# Substitutions in a minibinder against a YprB domain protein

The target is the YprB ribonuclease H-like domain-containing protein from Bacteroidota.

Target sequence: MKLENILFLDIETVPQHPSFFELTPEEKQLFADKTTYQRKETTAEEFYERAGIWAEFGQIVCISVGYFVSVKTQPRAFRLTTFVGEEKNLLTEFSALINRHFSKSYHRLCAHNGKEFDFPYIARRMVIHGLELPGPLQVAGKKPWEVSHLDTMELCI

Starting binder sequence: PPNKKVREAMAVLGERAGDKADKMRRSKNPKGTKAQMAEHVRASENLILAIVGLMMAPEQQIDDNQ

Predicted structure:
């Protein structure tokens, strides 16, 4: 596989609200129900600091991307940049990068635990914003072994 | 099984996920301050460099399988 065909990425996420206190009673119940298994003995209020783990309760604050380029008469270069700003806008810019430069069948996304976290998280936030999913992010309902993208956590298991 | 260098990178990656949540909890703005946003960007870009390092280091897979 050529290195130039890989888009490396990482997302940073945070809770949608500064604290559990700012949720409606219905939102509090949904978060408490969703997180029962993970929080065990921790209250939903105390556990809310981890709400950014779930796309339904969190938001993406930045998407960092890296890729290799071939430069004429020079060694291969690596480019690194980060999309920031309002979530819908940064998702739109990220989608444009994929559609323009990483949309072929031989392209791969690469992230650490991205098959379980980053790729489905990005896809769910795009759906929430009413954005069209680029083809590489159409992974809903697939098992990790059914996704052709690269996940460096698999190198560690 | 993963080699020792890869296991250490995994511990760092897991620790940093917890740090992200903690920093945002201390801010009254969900996106945090300008300084906190710059810190998110630096941390995320450094994480990409670590990911690239793992992908580019094939000898680490060989060394740990004894």
């Amino acid at each position: 596989m050529k290195l130039e065909n890989i888009l490396f990425l990482d997302i940073e996420t945070v809770p949608q609200h500064p604290s559990f206190f700012e949720l409606t009673p219905e939102e509090k119940q949904l978060f408490a129900d969703k997180t029962t298994y993970q929080r065990k003995e921790t209250t939903a209020e105390e556990f809310y600091e981890r709400a950014g783990i779930w796309a339904e309760f969190g938001q993406i604050v930045c998407i960092s991307v890296g890729y290799f380029v071939s430069v004429k008469t020079q060694p291969r270069a690596f480019r690194l940049t980060t999309f920031v700003g309002e979530e819908k806008n940064l998702l739109t810019e990220f989608s444009a990068l994929i559609n323009r430069h990483f949309s072929k069948s031989y392209h791969r996304l690469c992230a650490h635990n991205g098959k379980e976290f980053d790729f489905p998280y990005i896809a769910r936030r795009m759906v929430i914003h009413g954005l069209e999913l680029p083809g590489p992010l159409q992974v809903a309902g697939k098992k990790p072994w059914e996704v052709s993208h690269l996940d460096t956590m698999e190198l560690c298991i | 099984p993963p080699n020792k260098k890869v296991r250490e990178a995994m511990a760092v990656l897991g620790e940093r996920a917890g740090d992200k949540a903690d920093k945002m909890r201390r801010s009254k703005n969900p996106k945090g301050t300008k300084a906190q946003m710059a810190e998110h960007v630096r941390a995320s870009e450094n994480l990409i460099l670590a990911i690239v390092g793992l992908m580019m280091a094939p000898e680490q897979q060989i060394d740990d399988n004894q």

All structures and effects on binding described here are computed, not measured.

1. Does G32P give the target a stronger partner than the starting design, our first baseline? The binder's Gly32 sits in a loop, with no steady target contact. Yes, the candidate is predicted to be a stronger partner. Pro32 rests against target Val61, while binder Lys28 gains contact with target Pro15 and the backbone of binder Pro30 hydrogen-bonds to target Gln59. Proline probably both stiffens the loop and supplies a small nonpolar surface. G32P joins the baseline.

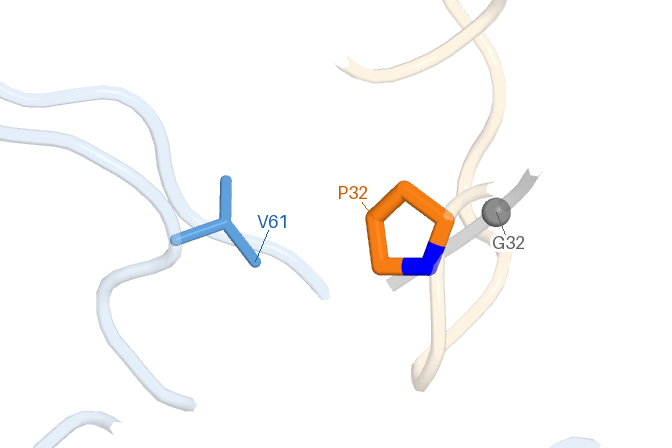
G32P beside target Val61, with the old residue in gray, the new one in orange and the target in blue. Here and below, any dashes link polar atoms that lie close in one sampled model; the text follows the consensus of the predictions, so the two can differ.

2. Could A43V cost the binder some of its grip? Ala43, in its second helix, makes no lasting contact with the target. No, the modelled grip stays as before. Val43 only grazes target Glu12, and a little extra hydrocarbon beside an acidic group presumably offers little. The baseline keeps alanine.

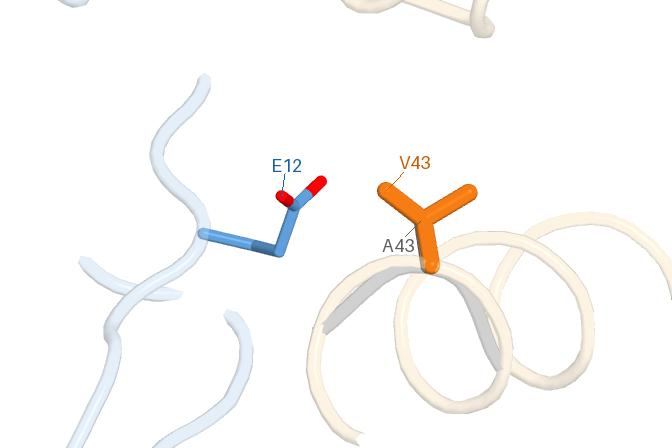
A43V, shown with target Glu12.

3. What is the expected affinity change for E45Q? Glu45, in the binder's second helix, lies against target Leu80 and hydrogen-bonds to target Thr82. No change to speak of is predicted. Gln45 preserves both interactions, which suggests that they do not need a negative charge. Elsewhere, binder Asp22 gains a salt bridge to target Arg50, and binder Ser44 trades its hydrogen bond to target Asp10 for simple contact. Glu45 stays.

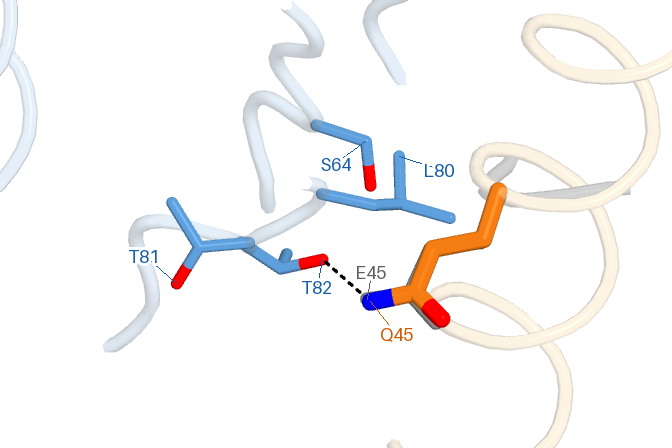
E45Q among target Ser64, Leu80, Thr81 and Thr82.

4. Is K20R an upgrade? Lys20, in the binder's first helix, forms salt bridges with target Asp10 and Asp118 and leans on Phe117. No, it is predicted to be more of a sidegrade. Arg20 keeps the links to target Asp10 and Phe117 but lacks the Asp118 bridge, while binder Val41 picks up target Cys62. Either positive side chain seems to suit this acidic patch. The substitution is set aside.

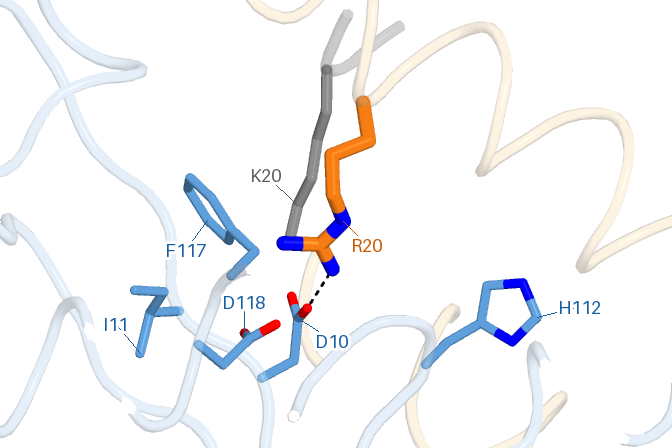
K20R with target Asp10, Ile11, His112, Phe117 and Asp118.

5. Does L54W affect how the binder holds the target? Leu54, late in the binder's second helix, touches target Thr152 and Leu155. In the prediction, it doesn't appear to. Trp54 keeps those neighbors and reaches target Cys156, and binder Val41 meets target Cys62. There seems to be room for a large ring, but little reward for it. Leucine remains.

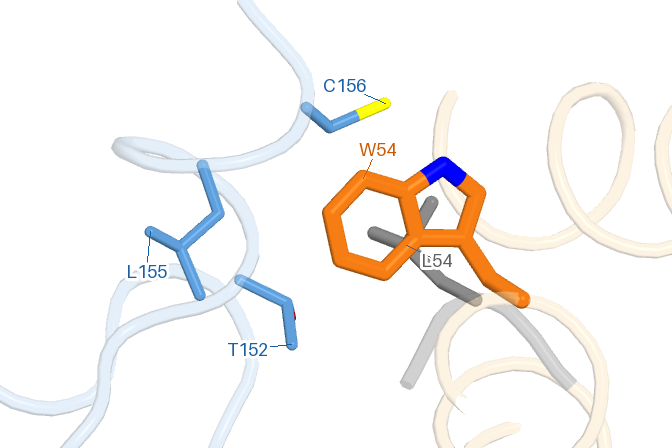
L54W next to target Thr152, Leu155 and Cys156.

6. Would Q60G make a stronger partner than the baseline? Gln60, toward the end of the binder's second helix, just brushes target Leu155. No, the computed result is an equivalent partner. Gly60 has no steady contact, and the backbone of binder Leu13 gains a hydrogen bond to target His112. The glutamine side chain probably contributes little. The baseline is unchanged.

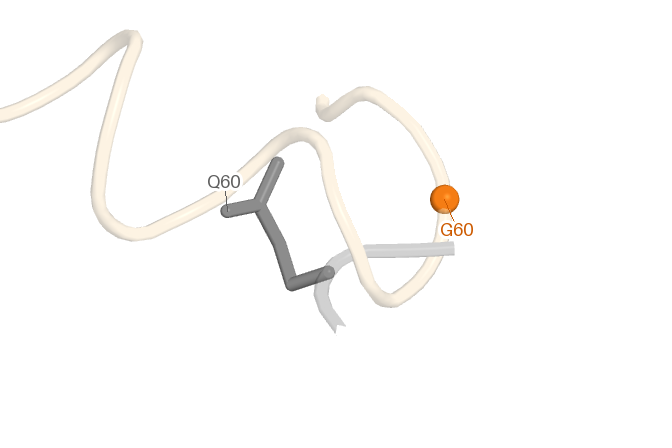
Q60G, with the old binder laid onto the new pose and no target residue near enough to draw.

7. Could L54Q loosen the binder's hold? It replaces the leucine lying against target Thr152 and Leu155 with a polar residue. No, the predicted hold is much the same. Gln54 makes no steady contact and the pose shifts: binder Leu49 reaches target Phe78, while binder Lys20 loses its bridge to target Asp118. The leucine's contacts may be dispensable, or the shift may compensate for them. L54Q is not carried forward.

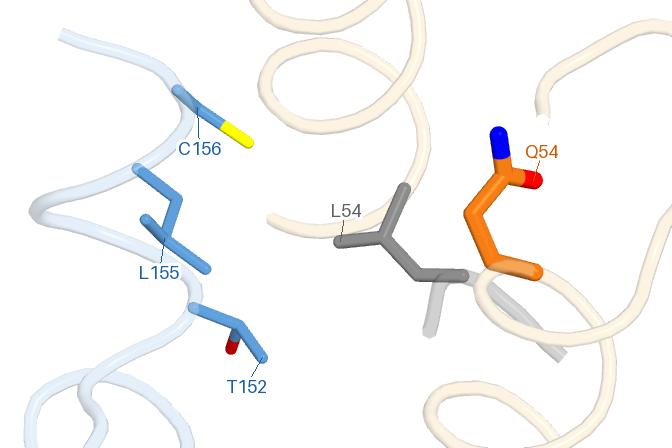
L54Q, shown with target Thr152, Leu155 and Cys156.

8. How is affinity expected to change with A21L? Ala21, in the binder's first helix, has no regular partner on the target. Hardly any change is predicted. Leu21 makes only glancing contact with target Phe117. Leucine can pair well with an aromatic ring, but here it probably buries too little surface to matter. Ala21 is retained.

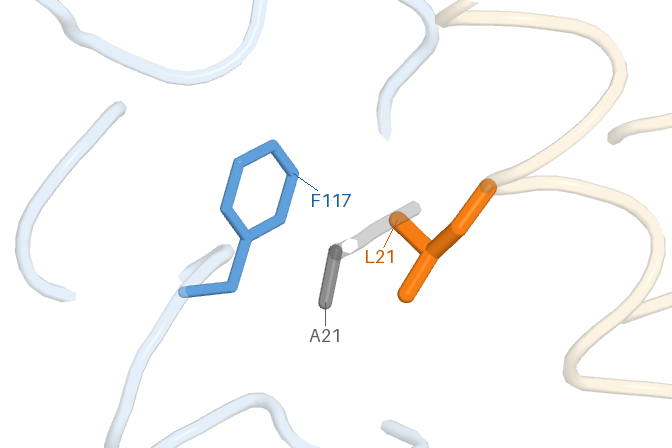
A21L near target Phe117, with the old binder overlaid on the new pose.

9. Is L54F an upgrade on the binder's leucine, which contacts target Thr152 and Leu155? No, this candidate is modelled as a sidegrade. Phe54 adds target Cys156 to those contacts. Binder Leu13 and Arg16 gain hydrogen bonds to target His112 and Ile11, respectively, and binder Met55 meets target Leu155. With leucine, tryptophan, glutamine and phenylalanine all faring alike, position 54 looks permissive. The baseline stands.

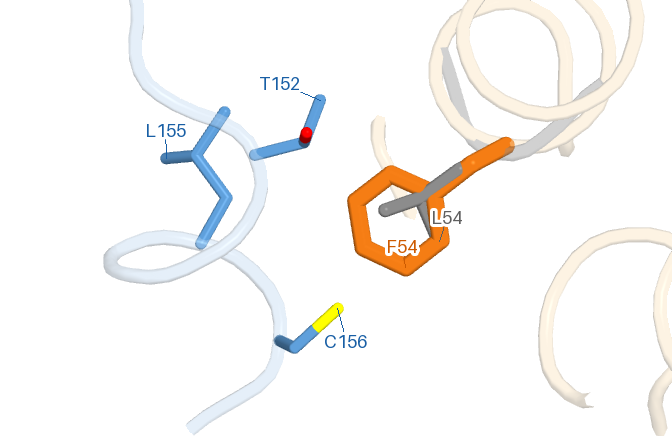
L54F beside target Thr152, Leu155 and Cys156.

10. Does K23L affect binding? Lys23, in the binder's first helix, has no stable contact with the target. It seems to: predicted binding improves greatly. Leu23 itself only skims target Glu12. Binder Lys20 gains a salt bridge to target Glu12 and loses the one to Asp118, and binder Ser44 settles against that same glutamate. Binder Lys28 and Leu47 lose their packing against target Pro15 and Asp10, respectively. Leucine's own contact cannot explain so large a gain; removing a nearby positive charge may help Lys20 take up a better position. K23L joins G32P in the baseline.

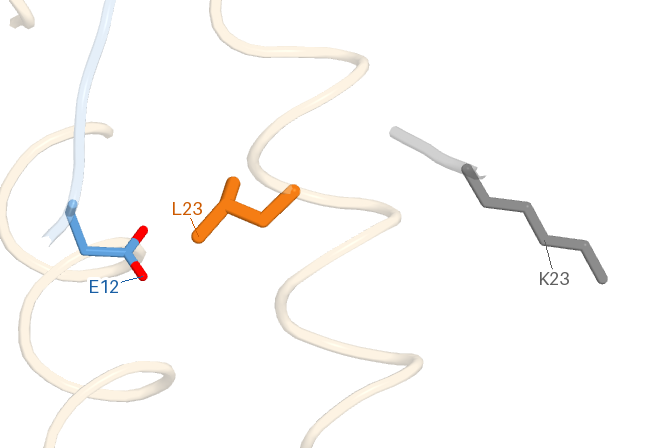
K23L near target Glu12, with the old binder laid onto the new pose.

11. Does I48V offer the target a stronger partner? Ile48, in the binder's second helix, nestles among target Phe8, Leu9, Asp10, Ser64, Val65, Phe78 and Leu80. No, an equivalent one is predicted. The shorter Val48 loses target Phe8, Val65 and Phe78, while binder Ser44 and Leu47 gain interactions with target Asp10. Those gains may offset the loss, and valine is still branched and nonpolar. The baseline keeps isoleucine.

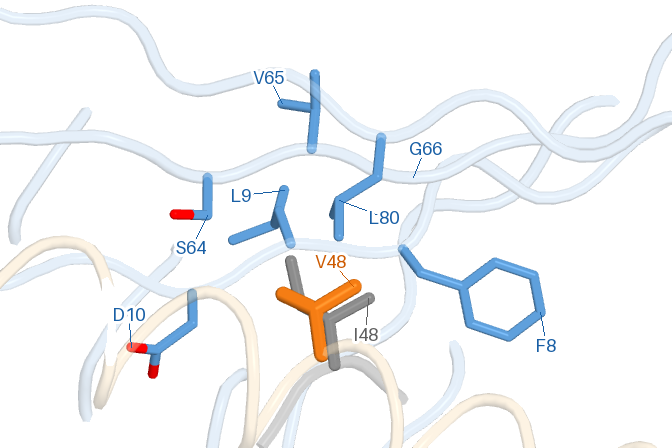
I48V among target Phe8, Leu9, Asp10, Ser64, Val65, Gly66 and Leu80.

12. Might M37L cost the binder some grip? Met37, in its second helix, rests on target Val61 and Val84. No, the computed grip holds steady. Leu37 touches both valines, and binder Val41 adds contact with target Cys62. One medium-sized nonpolar side chain apparently covers this patch as well as the other. Met37 stays.

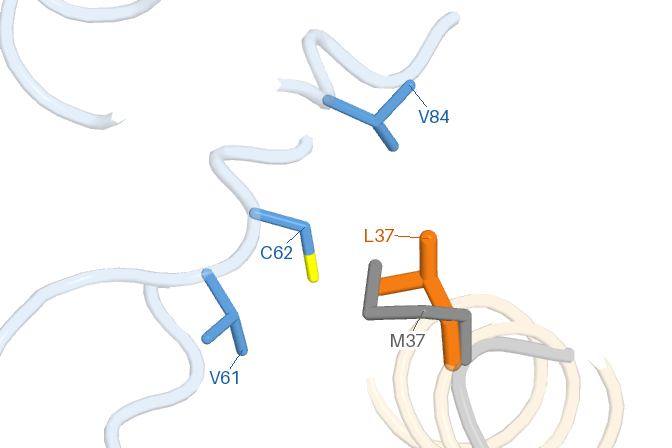
M37L with target Val61, Cys62 and Val84.

13. What affinity change should we expect from L47F? Leu47, in the binder's second helix, now only brushes target Asp10. The prediction shows none of note. Phe47 presses against target Asp10 and His112, and binder Met24 reaches target Ile53. However, binder Lys28 loses its salt bridge and packing with target Glu49, and binder Ser44 comes away from target Glu12. Gains and losses may cancel. Leu47 is kept.

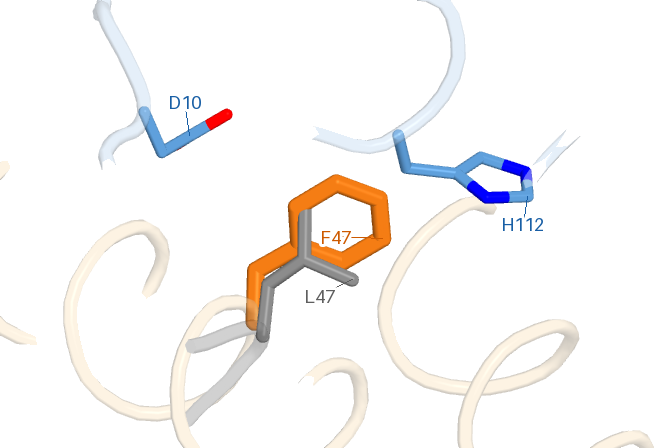
L47F beside target Asp10 and His112.

14. Does M10I count as an upgrade? Met10, in the binder's first helix, sits against target Cys156. No, the expected result is a sidegrade. Ile10 touches the same cysteine, suggesting that this contact accepts either a flexible or a branched nonpolar side chain. The baseline retains methionine.

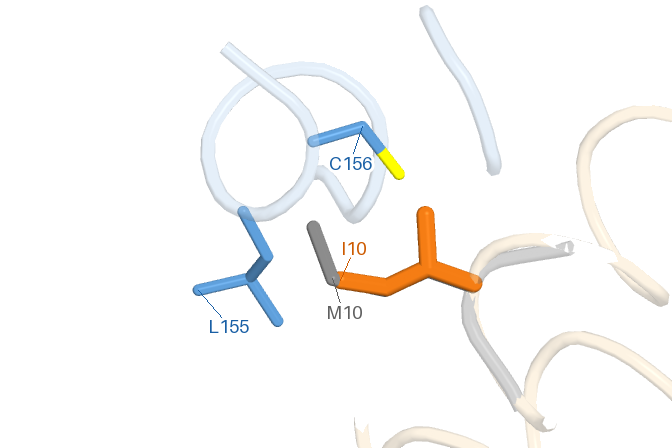
M10I near target Leu155 and Cys156.

15. Does L47R alter how the binder binds? The leucine being replaced has only a light contact with target Asp10. It seems to: predicted binding weakens sharply. Arg47 forms salt bridges with target Asp10 and Glu12, and binder Arg26 also pairs with that glutamate. Meanwhile, binder Lys20 loses its bridge and packing with target Asp10 and its hydrogen bond to the backbone of target Ile11. Arginine probably displaces a well-placed lysine and crowds the site with positive charge, a problem that leucine and phenylalanine would not pose. The candidate is dropped.

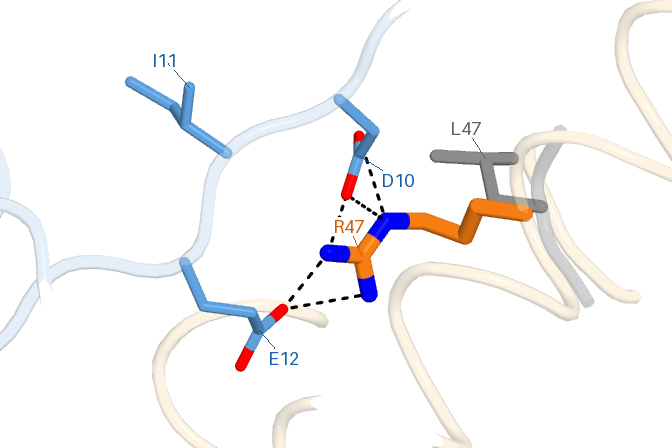
L47R with target Asp10, Ile11 and Glu12.

16. Is the M37Q candidate a stronger partner than the baseline? Binder Met37 makes nonpolar contact with target Val61 and Val84. No, the two are modelled as equivalent. Gln37 still touches target Val84 and hydrogen-bonds to the backbone of Val61. That bond may make up for reduced nonpolar contact. M37Q is not adopted.

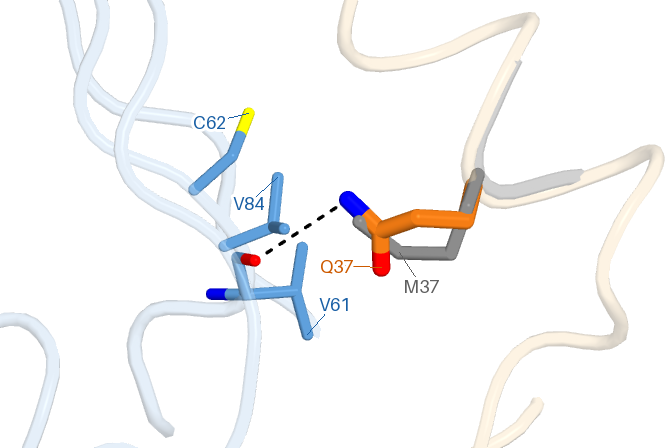
M37Q beside target Val61, Cys62 and Val84.

17. Could L49H weaken the binder's grip? Leu49, in its second helix, lies against target Phe78 and Leu80. No, the predicted grip stays about the same. His49 keeps target Leu80 and gives up Phe78, so contact with that ring from this position seems optional. Leucine stays in the baseline.

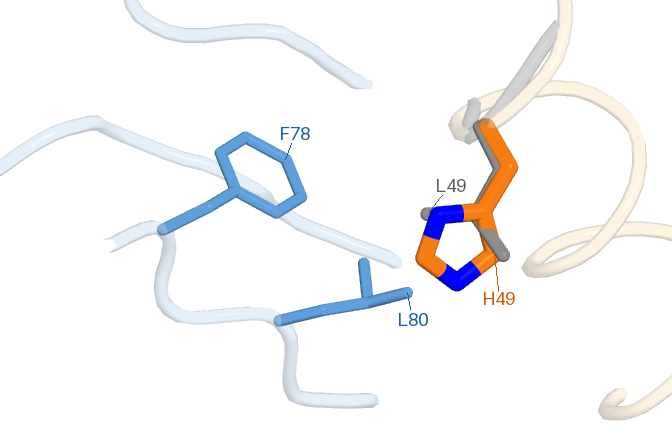
L49H with target Phe78 and Leu80.

18. What is the expected affinity change for P58I? Pro58, late in the binder's second helix, has no steady target contact. An increase is predicted. Ile58 only grazes target Leu155, which binder Leu54 no longer touches, while binder Glu59 gains contact with target Leu3. Proline lacks the backbone hydrogen that helical bonding needs, so replacing it may steady the helix and position its neighbors better. P58I is carried forward.

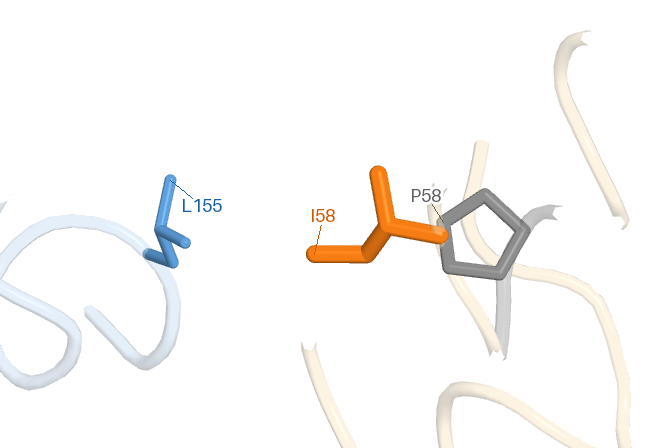
P58I near target Leu155.

The best design overall is G32P/K23L/P58I. It is predicted to bind far better than the start, and its interface is modelled with confidence.

Final binder sequence: PPNKKVREAMAVLGERAGDKADLMRRSKNPKPTKAQMAEHVRASENLILAIVGLMMAIEQQIDDNQ

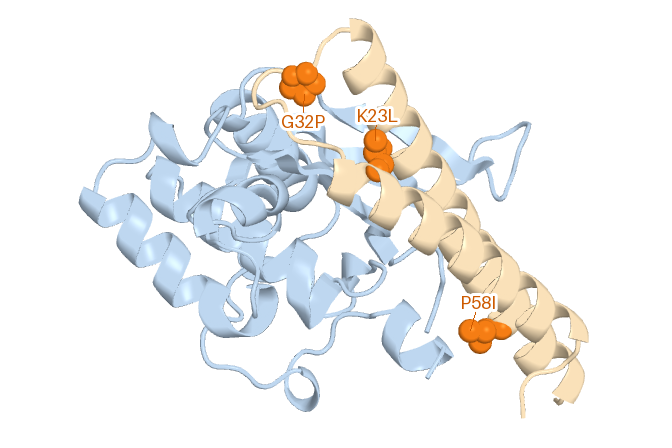
The whole final complex, with the target in pale blue, the binder in pale orange and the G32P/K23L/P58I side chains as orange spheres.

For this target, the predictions favor a helix with a nonpolar face laid across the target's strands. Binder Ile48, Ile51, Val52 and Met55 gather around target Phe8, with Ile48 also reaching target Phe78 and Leu80. Beside them, binder Lys20, His40 and Ser44 meet the target's acidic Asp10 and Glu12 through salt bridges and hydrogen bonds. Position 48 accepts isoleucine or valine, and position 20 accepts lysine or arginine, at least before K23L. The other positions in these groups are not varied, so their importance is inferred from contacts alone.

The predictions also favor proline at binder position 32, against target Val61, along with leucine over lysine at 23 and isoleucine over proline at 58. All three may work partly by positioning other residues. Binder positions 37, 45, 49 and 54 tolerate changes in chemistry, and extra bulk at 21, 43 or 54 brings no predicted benefit. At position 47, the predictions favor an uncharged side chain such as leucine or phenylalanine. They argue against arginine there, whose new salt bridges appear to come at the expense of binder Lys20.